Side-chain replacements in a nanobody against a DUF600 protein

The target is a DUF600 domain-containing protein from Gammaproteobacteria: MVTKDLEIVKEIFSLIESGIVFGYDYFCYEVEVGEGYMESVLTVEKDGVEVTDADTDFNSAKLYRLIKELRAEGKARGEEWLSFAISYRREGEVKTKFNY

The starting binder is a nanobody (VHH): EVQLVESGGGVVQPGGSLRLSCAASGFTISDYIMYWYRQAAGIERELIASITFAGGIFYADSVKGRFTISRDNSENTMYLQMNSLRAEDTGLYYCVKQSSPFGDESDDSNNLHWGQGTLVTVSS

In silico complex, binder last:
Amino acid sequence: MVTKDLEIVKEIFSLIESGIVFGYDYFCYEVEVGEGYMESVLTVEKDGVEVTDADTDFNSAKLYRLIKELRAEGKARGEEWLSFAISYRREGEVKTKFNY
Amino acid sequence: EVQLVESGGGVVQPGGSLRLSCAASGFTISDYIMYWYRQAAGIERELIASITFAGGIFYADSVKGRFTISRDNSENTMYLQMNSLRAEDTGLYYCVKQSSPFGDESDDSNNLHWGQGTLVTVSS
């Protein structure tokens, strides 16, 4: 990741982290981009329970705009990805994955 | 070279307060997730608080409401304010830095950078 990507990814992280209403021990946000669509899943684990329908209050439109911006930056470099994941566990580090 | 230097430990009576400091060098503290761990004798290291680069804060249940993590980016220093101290808070307190801002999802390595620790003793 280059410096511009890091700034966008940090903003994505902040939006998701602050928007998980009942907290988390772990979360993973995954997005897949295809022709005319974006599909995403947010997986949240709290107190040993893992769900994909956690209560959230973040601005989904802003999140999708950040995802589009991240993809556009990669496209400008010839590194247009098809899916992106970001995950975090309290005892560990933030992890990212790009699939091209 | 990454360095983490803890200070502020000492001997205090139950109910007392201490403020720990972690002076960081070799990196910008606000670019990383930073942690406080503690280790009591005969016990594994325990994560007690963390602050993310986005400012998100976590506390272990054992310290919630009594401890406050913060950072001063202009001094590149992290703090742990410890109030209402109990005998079970006795231990070696470590400042810890994540290895990089973002790791690969397939890499399950948690190569954290640890300070030397500062000793906190709570006794009457």

The site on the target has two parts. One is a helical face bearing L6, V9, K10, F13, S14 and E17, with M1 nearby. The other runs from I86 to K97, two strands joined by a loop that spans R90 to V94. The binder meets the helix largely through CDR2 and lays CDR3 along the second strand. Numbering is sequential along each chain and follows no antibody scheme.

All structures and outcomes here are computed rather than measured, so they may be mistaken. Each variant is built on, and compared with, the best design so far, called the parent sequence.

Problem. Binder N110, in CDR3, only grazes target G92 and E93. What does N110→T do?

Solution. Predicted binding is essentially unchanged, and the parent sequence stays. Threonine just brushes target E93, so one marginal polar contact seems to stand in for another.

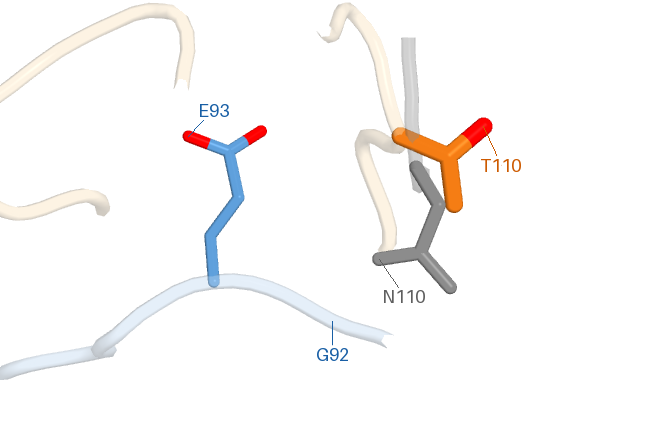
N110→T beside target G92 and E93, with the old side chain gray, the new one orange and target residues blue. The close-ups each come from a single predicted structure, whose polar contacts are dashed; a bond that most other predictions lack is treated as absent in the text.

Problem. Binder Q98, at the start of CDR3, rests against target E93. How does Q98→K fare?

Solution. It scores below the parent sequence and is dropped. Lysine still lies against E93, but forms no salt bridge. Binder S99 loses its hydrogen bonds to E93, and binder E105 loses contact with target K95. The new charge probably disturbs an arrangement that already serves the glutamate.

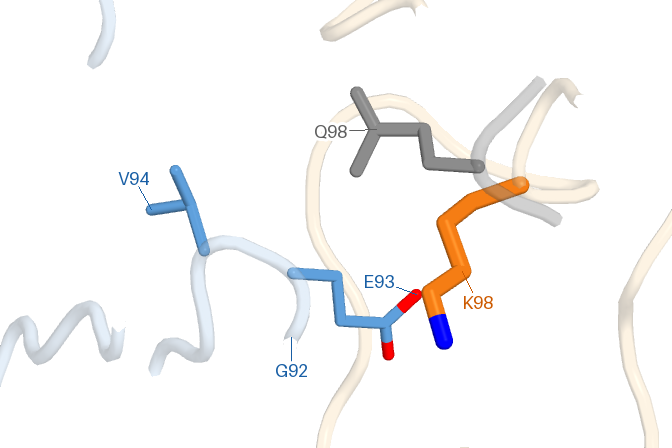
Q98→K with target G92, E93 and V94.

Problem. Binder S50, in CDR2, lightly touches target Y88. Binder E105, in CDR3, lies against target K95 and K97 and pairs backbone to backbone with T96. What follows from S50→V + E105→G?

Solution. The variant is far less likely to bind, by the model, and is set aside with no reliable structure of the complex. Glycine may loosen the paired backbone, or valine may crowd its surroundings, but the two effects cannot be separated.

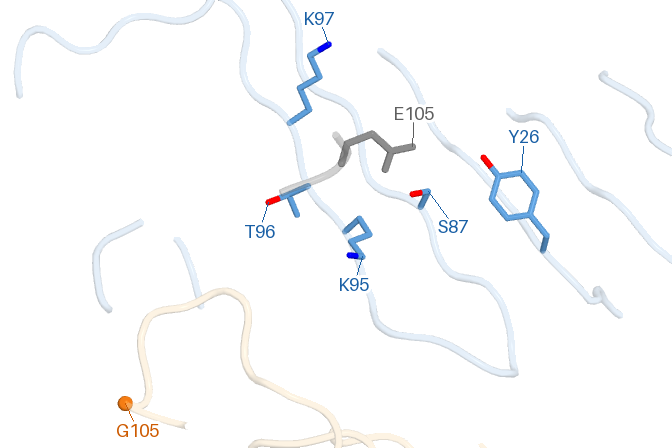
E105→G, overlaid on the parent's pose, with target Y26, S87, K95, T96 and K97.

Problem. Binder S106, in CDR3, makes no lasting contact with the target. What does S106→D bring?

Solution. Predicted binding is stronger, and this variant becomes the parent sequence. Aspartate lies against target K97 and forms a salt bridge with it. The likely benefit is that a previously idle position now pairs with a nearby positive charge.

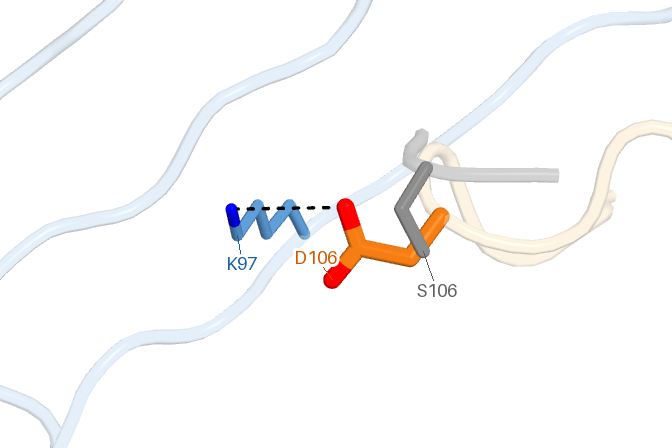
S106→D with target K97.

Problem. Binder F53, in CDR2, sits against target K10, F13 and V94. What happens with F53→D?

Solution. The predicted loss is large, and F53 stays. No dependable binding arrangement emerges. An acid might seem suited to target K10, but aspartate probably cannot replace a ring that covers both the lysine's hydrocarbon stem and F13.

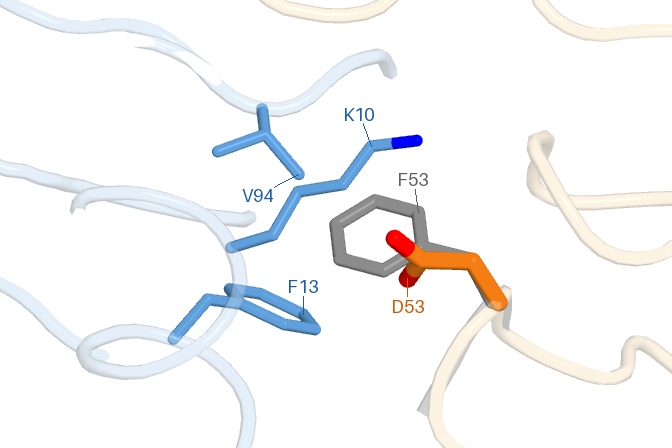
F53→D, overlaid on the parent's pose, with target K10, F13 and V94.

Problem. Binder P101, in CDR3, leans on target L6 and K10. How does P101→N compare?

Solution. It is expected to be a much stronger binder and becomes the parent sequence. Asparagine only skims target M1 and L6. Binder E105 gains a hydrogen bond to target S87, while binder A54 and Q98 lose contact with target F13 and E93, respectively. These contacts hardly explain so large a change. Removing proline's backbone constraint may let CDR3 settle more comfortably.

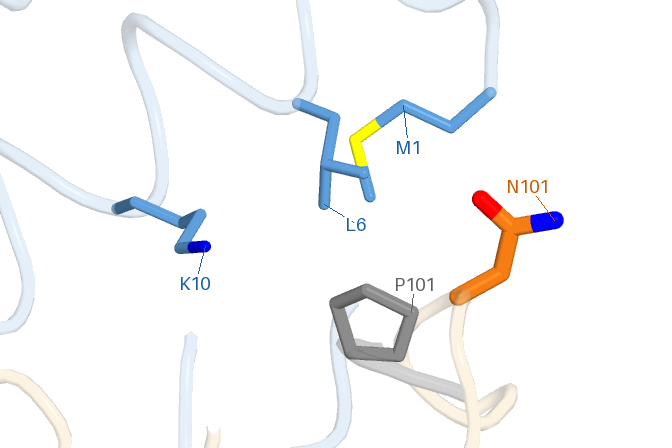
P101→N with target M1, L6 and K10.

Problem. Binder I33, in CDR1, touches target Y88. Binder E105 now hydrogen-bonds to target S87, pairs with the T96 backbone and contacts K97. What comes of I33→F + E105→D?

Solution. The pair scores far below the parent sequence and is discarded. Phenylalanine reaches target F13, Y88 and V94, but the shorter aspartate keeps only a faint touch on T96 and K97. Binder D31 loses a hydrogen bond to target K10, and the bonds to target E91 and G92 rearrange. The ring may displace its neighbors, or the lost strand pairing may be the cost. Either replacement could be responsible.

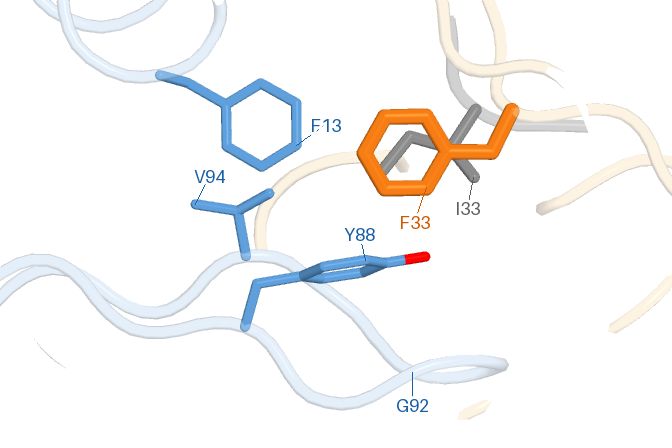
I33→F with target F13, Y88, G92 and V94.

Problem. Binder D31, in CDR1, hydrogen-bonds through its backbone to target K10. What does reversing its charge with D31→K do?

Solution. The variant scores level with the parent sequence, which is retained. Lysine keeps the same bond, although binder E105 slips away from target K97. A contact made by the backbone plausibly depends little on the side chain's charge.

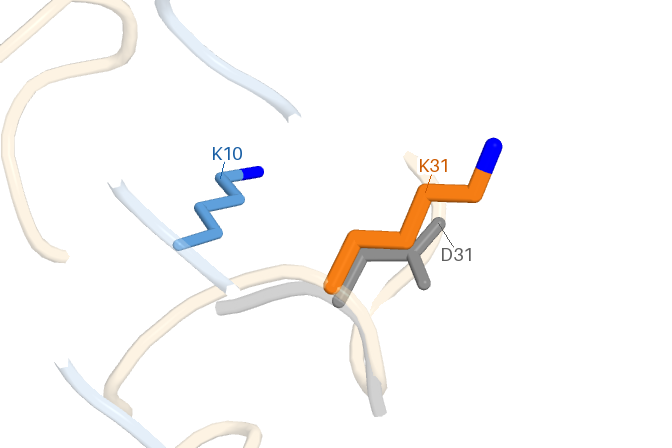
D31→K with target K10.

Problem. In CDR3, binder G103 pairs with the backbone of target V94 and T96, and binder N110 now rests on target E93. What is the effect of G103→V + N110→S?

Solution. There is a predicted gain, and both replacements enter the parent sequence. Valine preserves the pairing and adds contact with target E93 and K95, while serine hydrogen-bonds to E93. Binder A54 and N101 settle against the helix, though a few contacts go, including the bond from binder E105 to target S87. Valine's preference for strand geometry may help, as may the serine bond, but neither is tested alone.

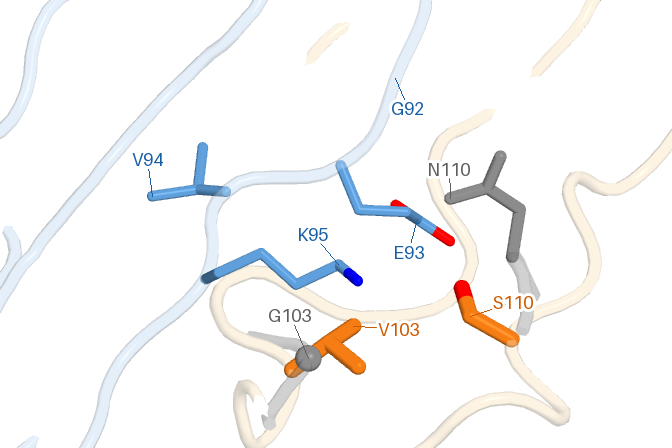
G103→V + N110→S with target G92, E93, V94 and K95.

Problem. Binder N101 now lies against target L6 and K10. Where does N101→L rank?

Solution. It is about as likely to bind, by the model, so N101 remains. Leucine contacts target K10, while binder D31 loses its bond to that lysine and binder F102 loses touch with target I86. That such different side chains serve equally supports the idea that the earlier predicted gain comes from removing proline.

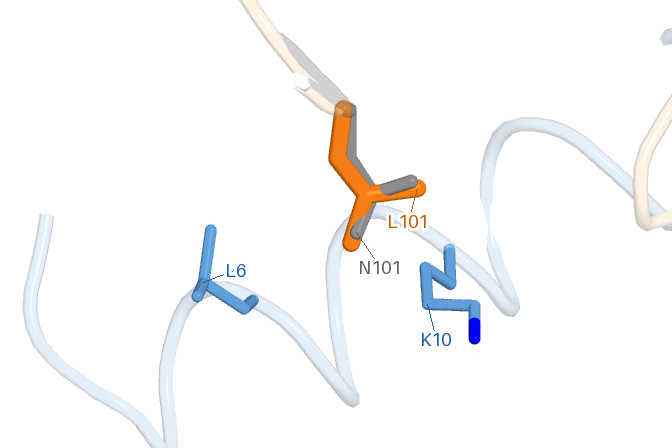
N101→L with target L6 and K10.

Problem. Binder S110 hydrogen-bonds to target E93. What does S110→E do?

Solution. Predicted binding holds steady, and the parent sequence keeps serine. Glutamate rests against E93 without the hydrogen bond. Tolerance of a like charge suggests that this position is permissive and its bond contributes little.

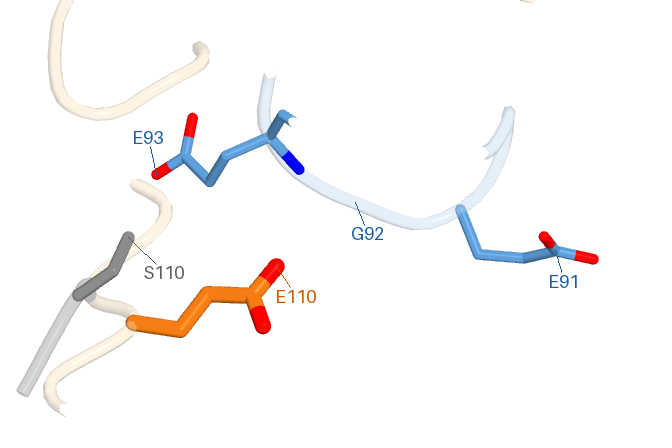
S110→E with target E91, G92 and E93.

Problem. Binder I33 still sits against target Y88. How does I33→W fare?

Solution. This variant is expected to be a much weaker binder and is not kept. It cannot be placed reliably on the target. Tryptophan is probably too bulky for the space, a reading consistent with the earlier variant that carries phenylalanine here.

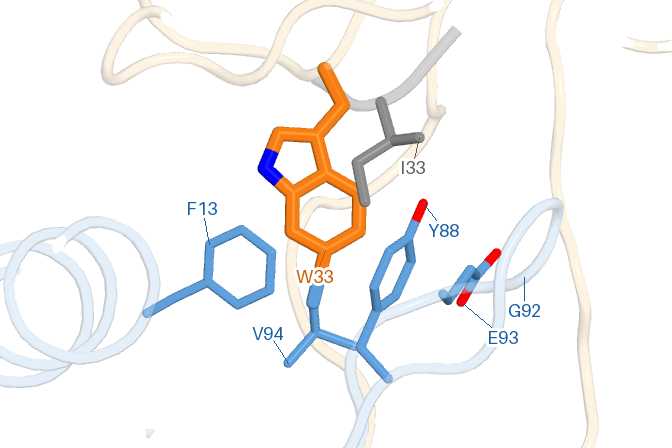
I33→W with target F13, Y88, G92, E93 and V94.

Problem. Binder F102, in CDR3, nestles among target M1, L6, V9, K10, I86, V94 and T96. What follows from F102→R?

Solution. Predicted binding is far weaker, and F102 is retained. The variant yields no trustworthy complex. The pocket between helix and strands is largely hydrophobic, so burying arginine's charge there, close to target K10, is likely to be costly.

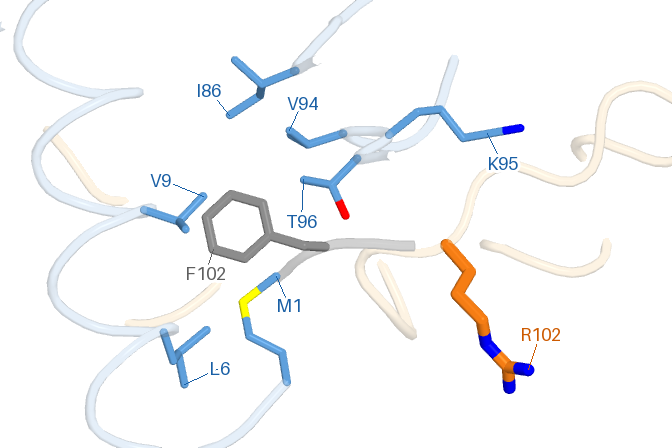
F102→R, overlaid on the parent's pose, with target M1, L6, V9, I86, V94, K95 and T96.

Problem. Binder S99, in CDR3, hydrogen-bonds to target E93 through both backbone and side chain. Binder V103 touches target E93 and K95 and pairs with V94 and T96. What about S99→H + V103→Q?

Solution. A large predicted loss leaves the parent sequence in place. Histidine keeps only the backbone bond to E93. Glutamine keeps the pairing and the K95 contact but leaves E93. Binder D31 gains a salt bridge with target K10, and binder A54 parts from target F13. Both replacements reduce contact with E93, which may be the cause.

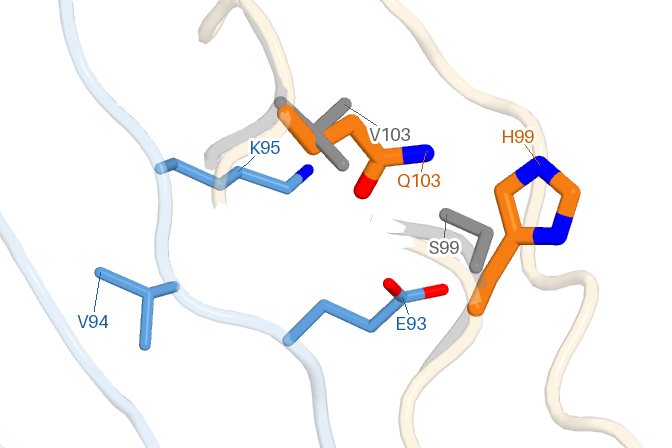
S99→H + V103→Q with target E93, V94 and K95.

Problem. In CDR2, binder G56 just brushes target E17, and binder F58 lies against target R90. What does G56→N + F58→I give?

Solution. It scores far below the parent sequence and is dropped. Asparagine hydrogen-bonds to E17, isoleucine still meets R90, and binder D31 gains a salt bridge with target K10. However, binder T52 and A54 lose target F13, and binder Y37 loses its bond to the backbone of target E91. CDR2 may need glycine's backbone freedom, or R90 may favor a flat ring. This pair cannot tell us which.

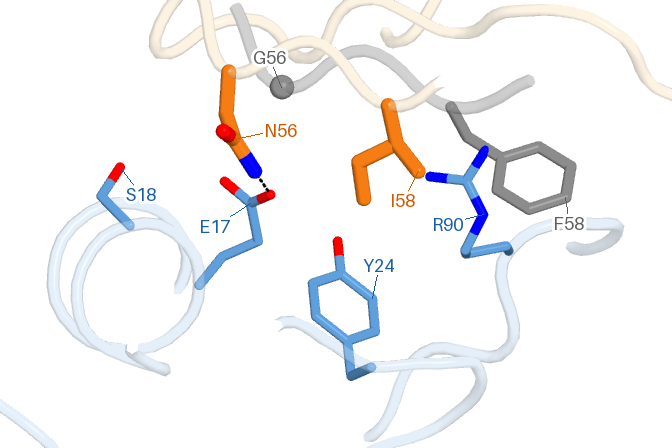
G56→N + F58→I with target E17, S18, Y24 and R90.

Problem. Binder F102 occupies the pocket lined by target L6, V9, I86, V94 and their neighbors. How does a different ring, F102→H, compare?

Solution. By the model, the variant is much less likely to bind, and phenylalanine stays. No convincing bound structure results. Histidine is smaller and more polar, so, taken with arginine, it suggests that this pocket needs hydrophobic bulk.

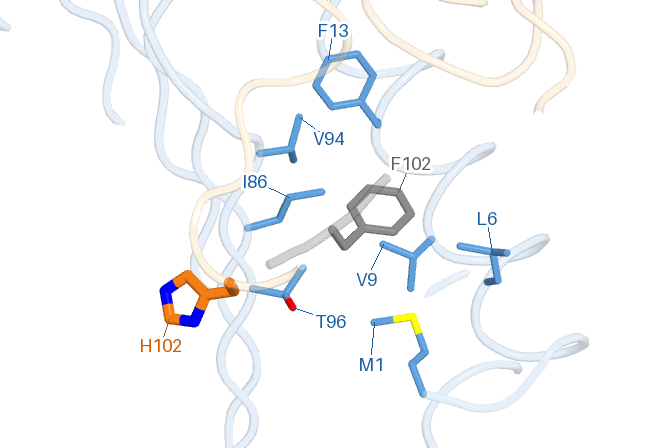
F102→H, overlaid on the parent's pose, with target M1, L6, V9, F13, I86, V94 and T96.

Problem. Binder F53 covers target K10 and F13. What happens with another hydrophobic side chain, F53→I?

Solution. Predicted binding is much weaker, and the replacement is rejected. Isoleucine reaches K10 but misses F13. Binder T52 and A54 also lose F13, though binder I33 picks it up, and binder N101 leaves target L6. The ring's size and shape appear to seat CDR2 on the helix.

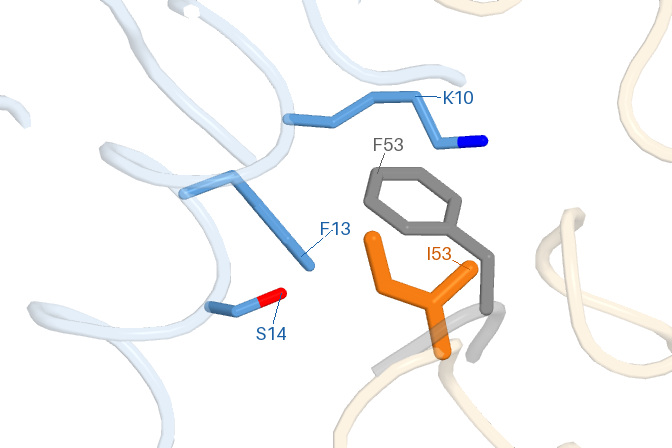
F53→I with target K10, F13 and S14.

Problem. With binder F53 again against target K10 and F13, what does F53→E do?

Solution. It brings a large predicted loss, so the parent sequence stands. Glutamate forms a salt bridge with K10 and touches F13, which binder I33 also reaches. Yet binder T52 and A54 lose F13, and A54 loses target S14 too. The charge pair apparently cannot make up for the missing ring and the packing around it.

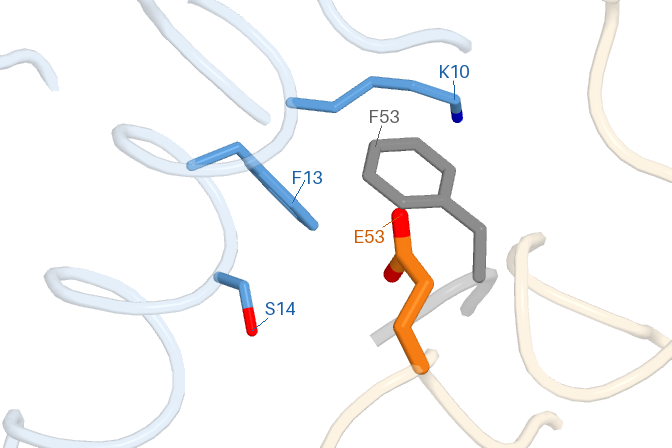
F53→E with target K10, F13 and S14.

Problem. Binder S99 holds target E93 through backbone and side-chain hydrogen bonds. What does S99→H do by itself?

Solution. The variant is expected to be a weaker binder, and serine is kept. Histidine makes no persistent target contact, suggesting that a small hydroxyl fits E93 better. The predicted loss is larger when V103→Q accompanies it, so glutamine probably adds a cost in that pair.

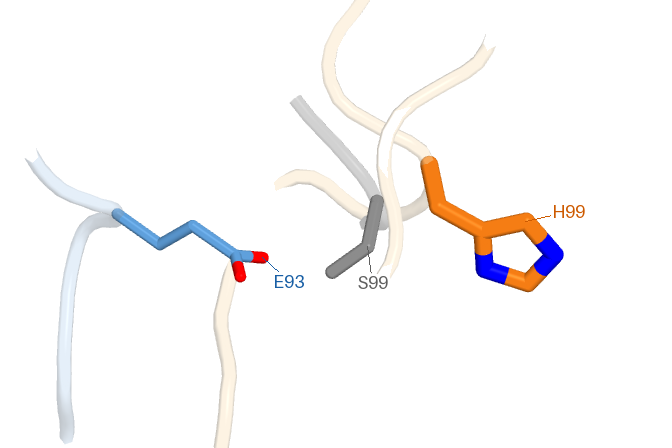
S99→H with target E93.

The best design overall carries P101→N + G103→V + S106→D + N110→S. It scores far above the start, and its interface is predicted with confidence.

Its sequence is: EVQLVESGGGVVQPGGSLRLSCAASGFTISDYIMYWYRQAAGIERELIASITFAGGIFYADSVKGRFTISRDNSENTMYLQMNSLRAEDTGLYYCVKQSSNFVDEDDDSSNLHWGQGTLVTVSS

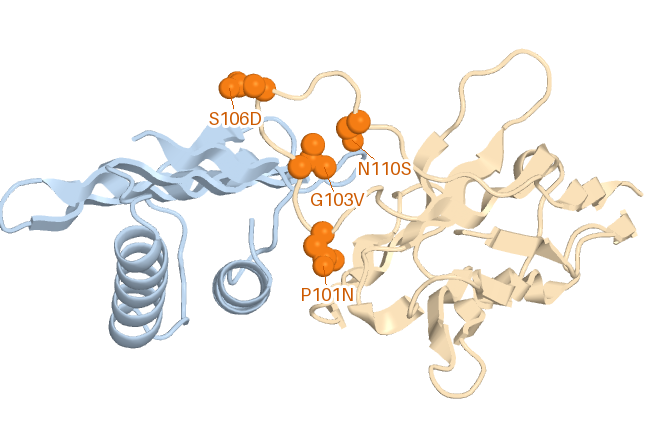
The whole final complex, with the target pale blue, the binder pale orange and side chains that differ from the start as orange spheres.

What, then, does this target want from a binder? The predictions favor two aromatic anchors: binder F102 in the hydrophobic pocket between helix and strands, and binder F53 across target K10 and F13. They favor a CDR3 whose backbone pairs with target V94 and T96 through binder V103 and E105, with no proline at 101. They also favor a small hydrogen-bonding serine at binder 99 for target E93, an acid at binder 106 for target K97, and a medium-sized hydrophobic residue at binder 33 against target Y88. Binder positions 31 and 110 tolerate changes of charge.

The predictions argue against polar or charged residues at either anchor, isoleucine at binder 53, a bulky ring at 33, lysine at 98 and histidine at 99. They also lean toward keeping binder S50, G56, F58 and E105, although the evidence for those comes only from paired replacements.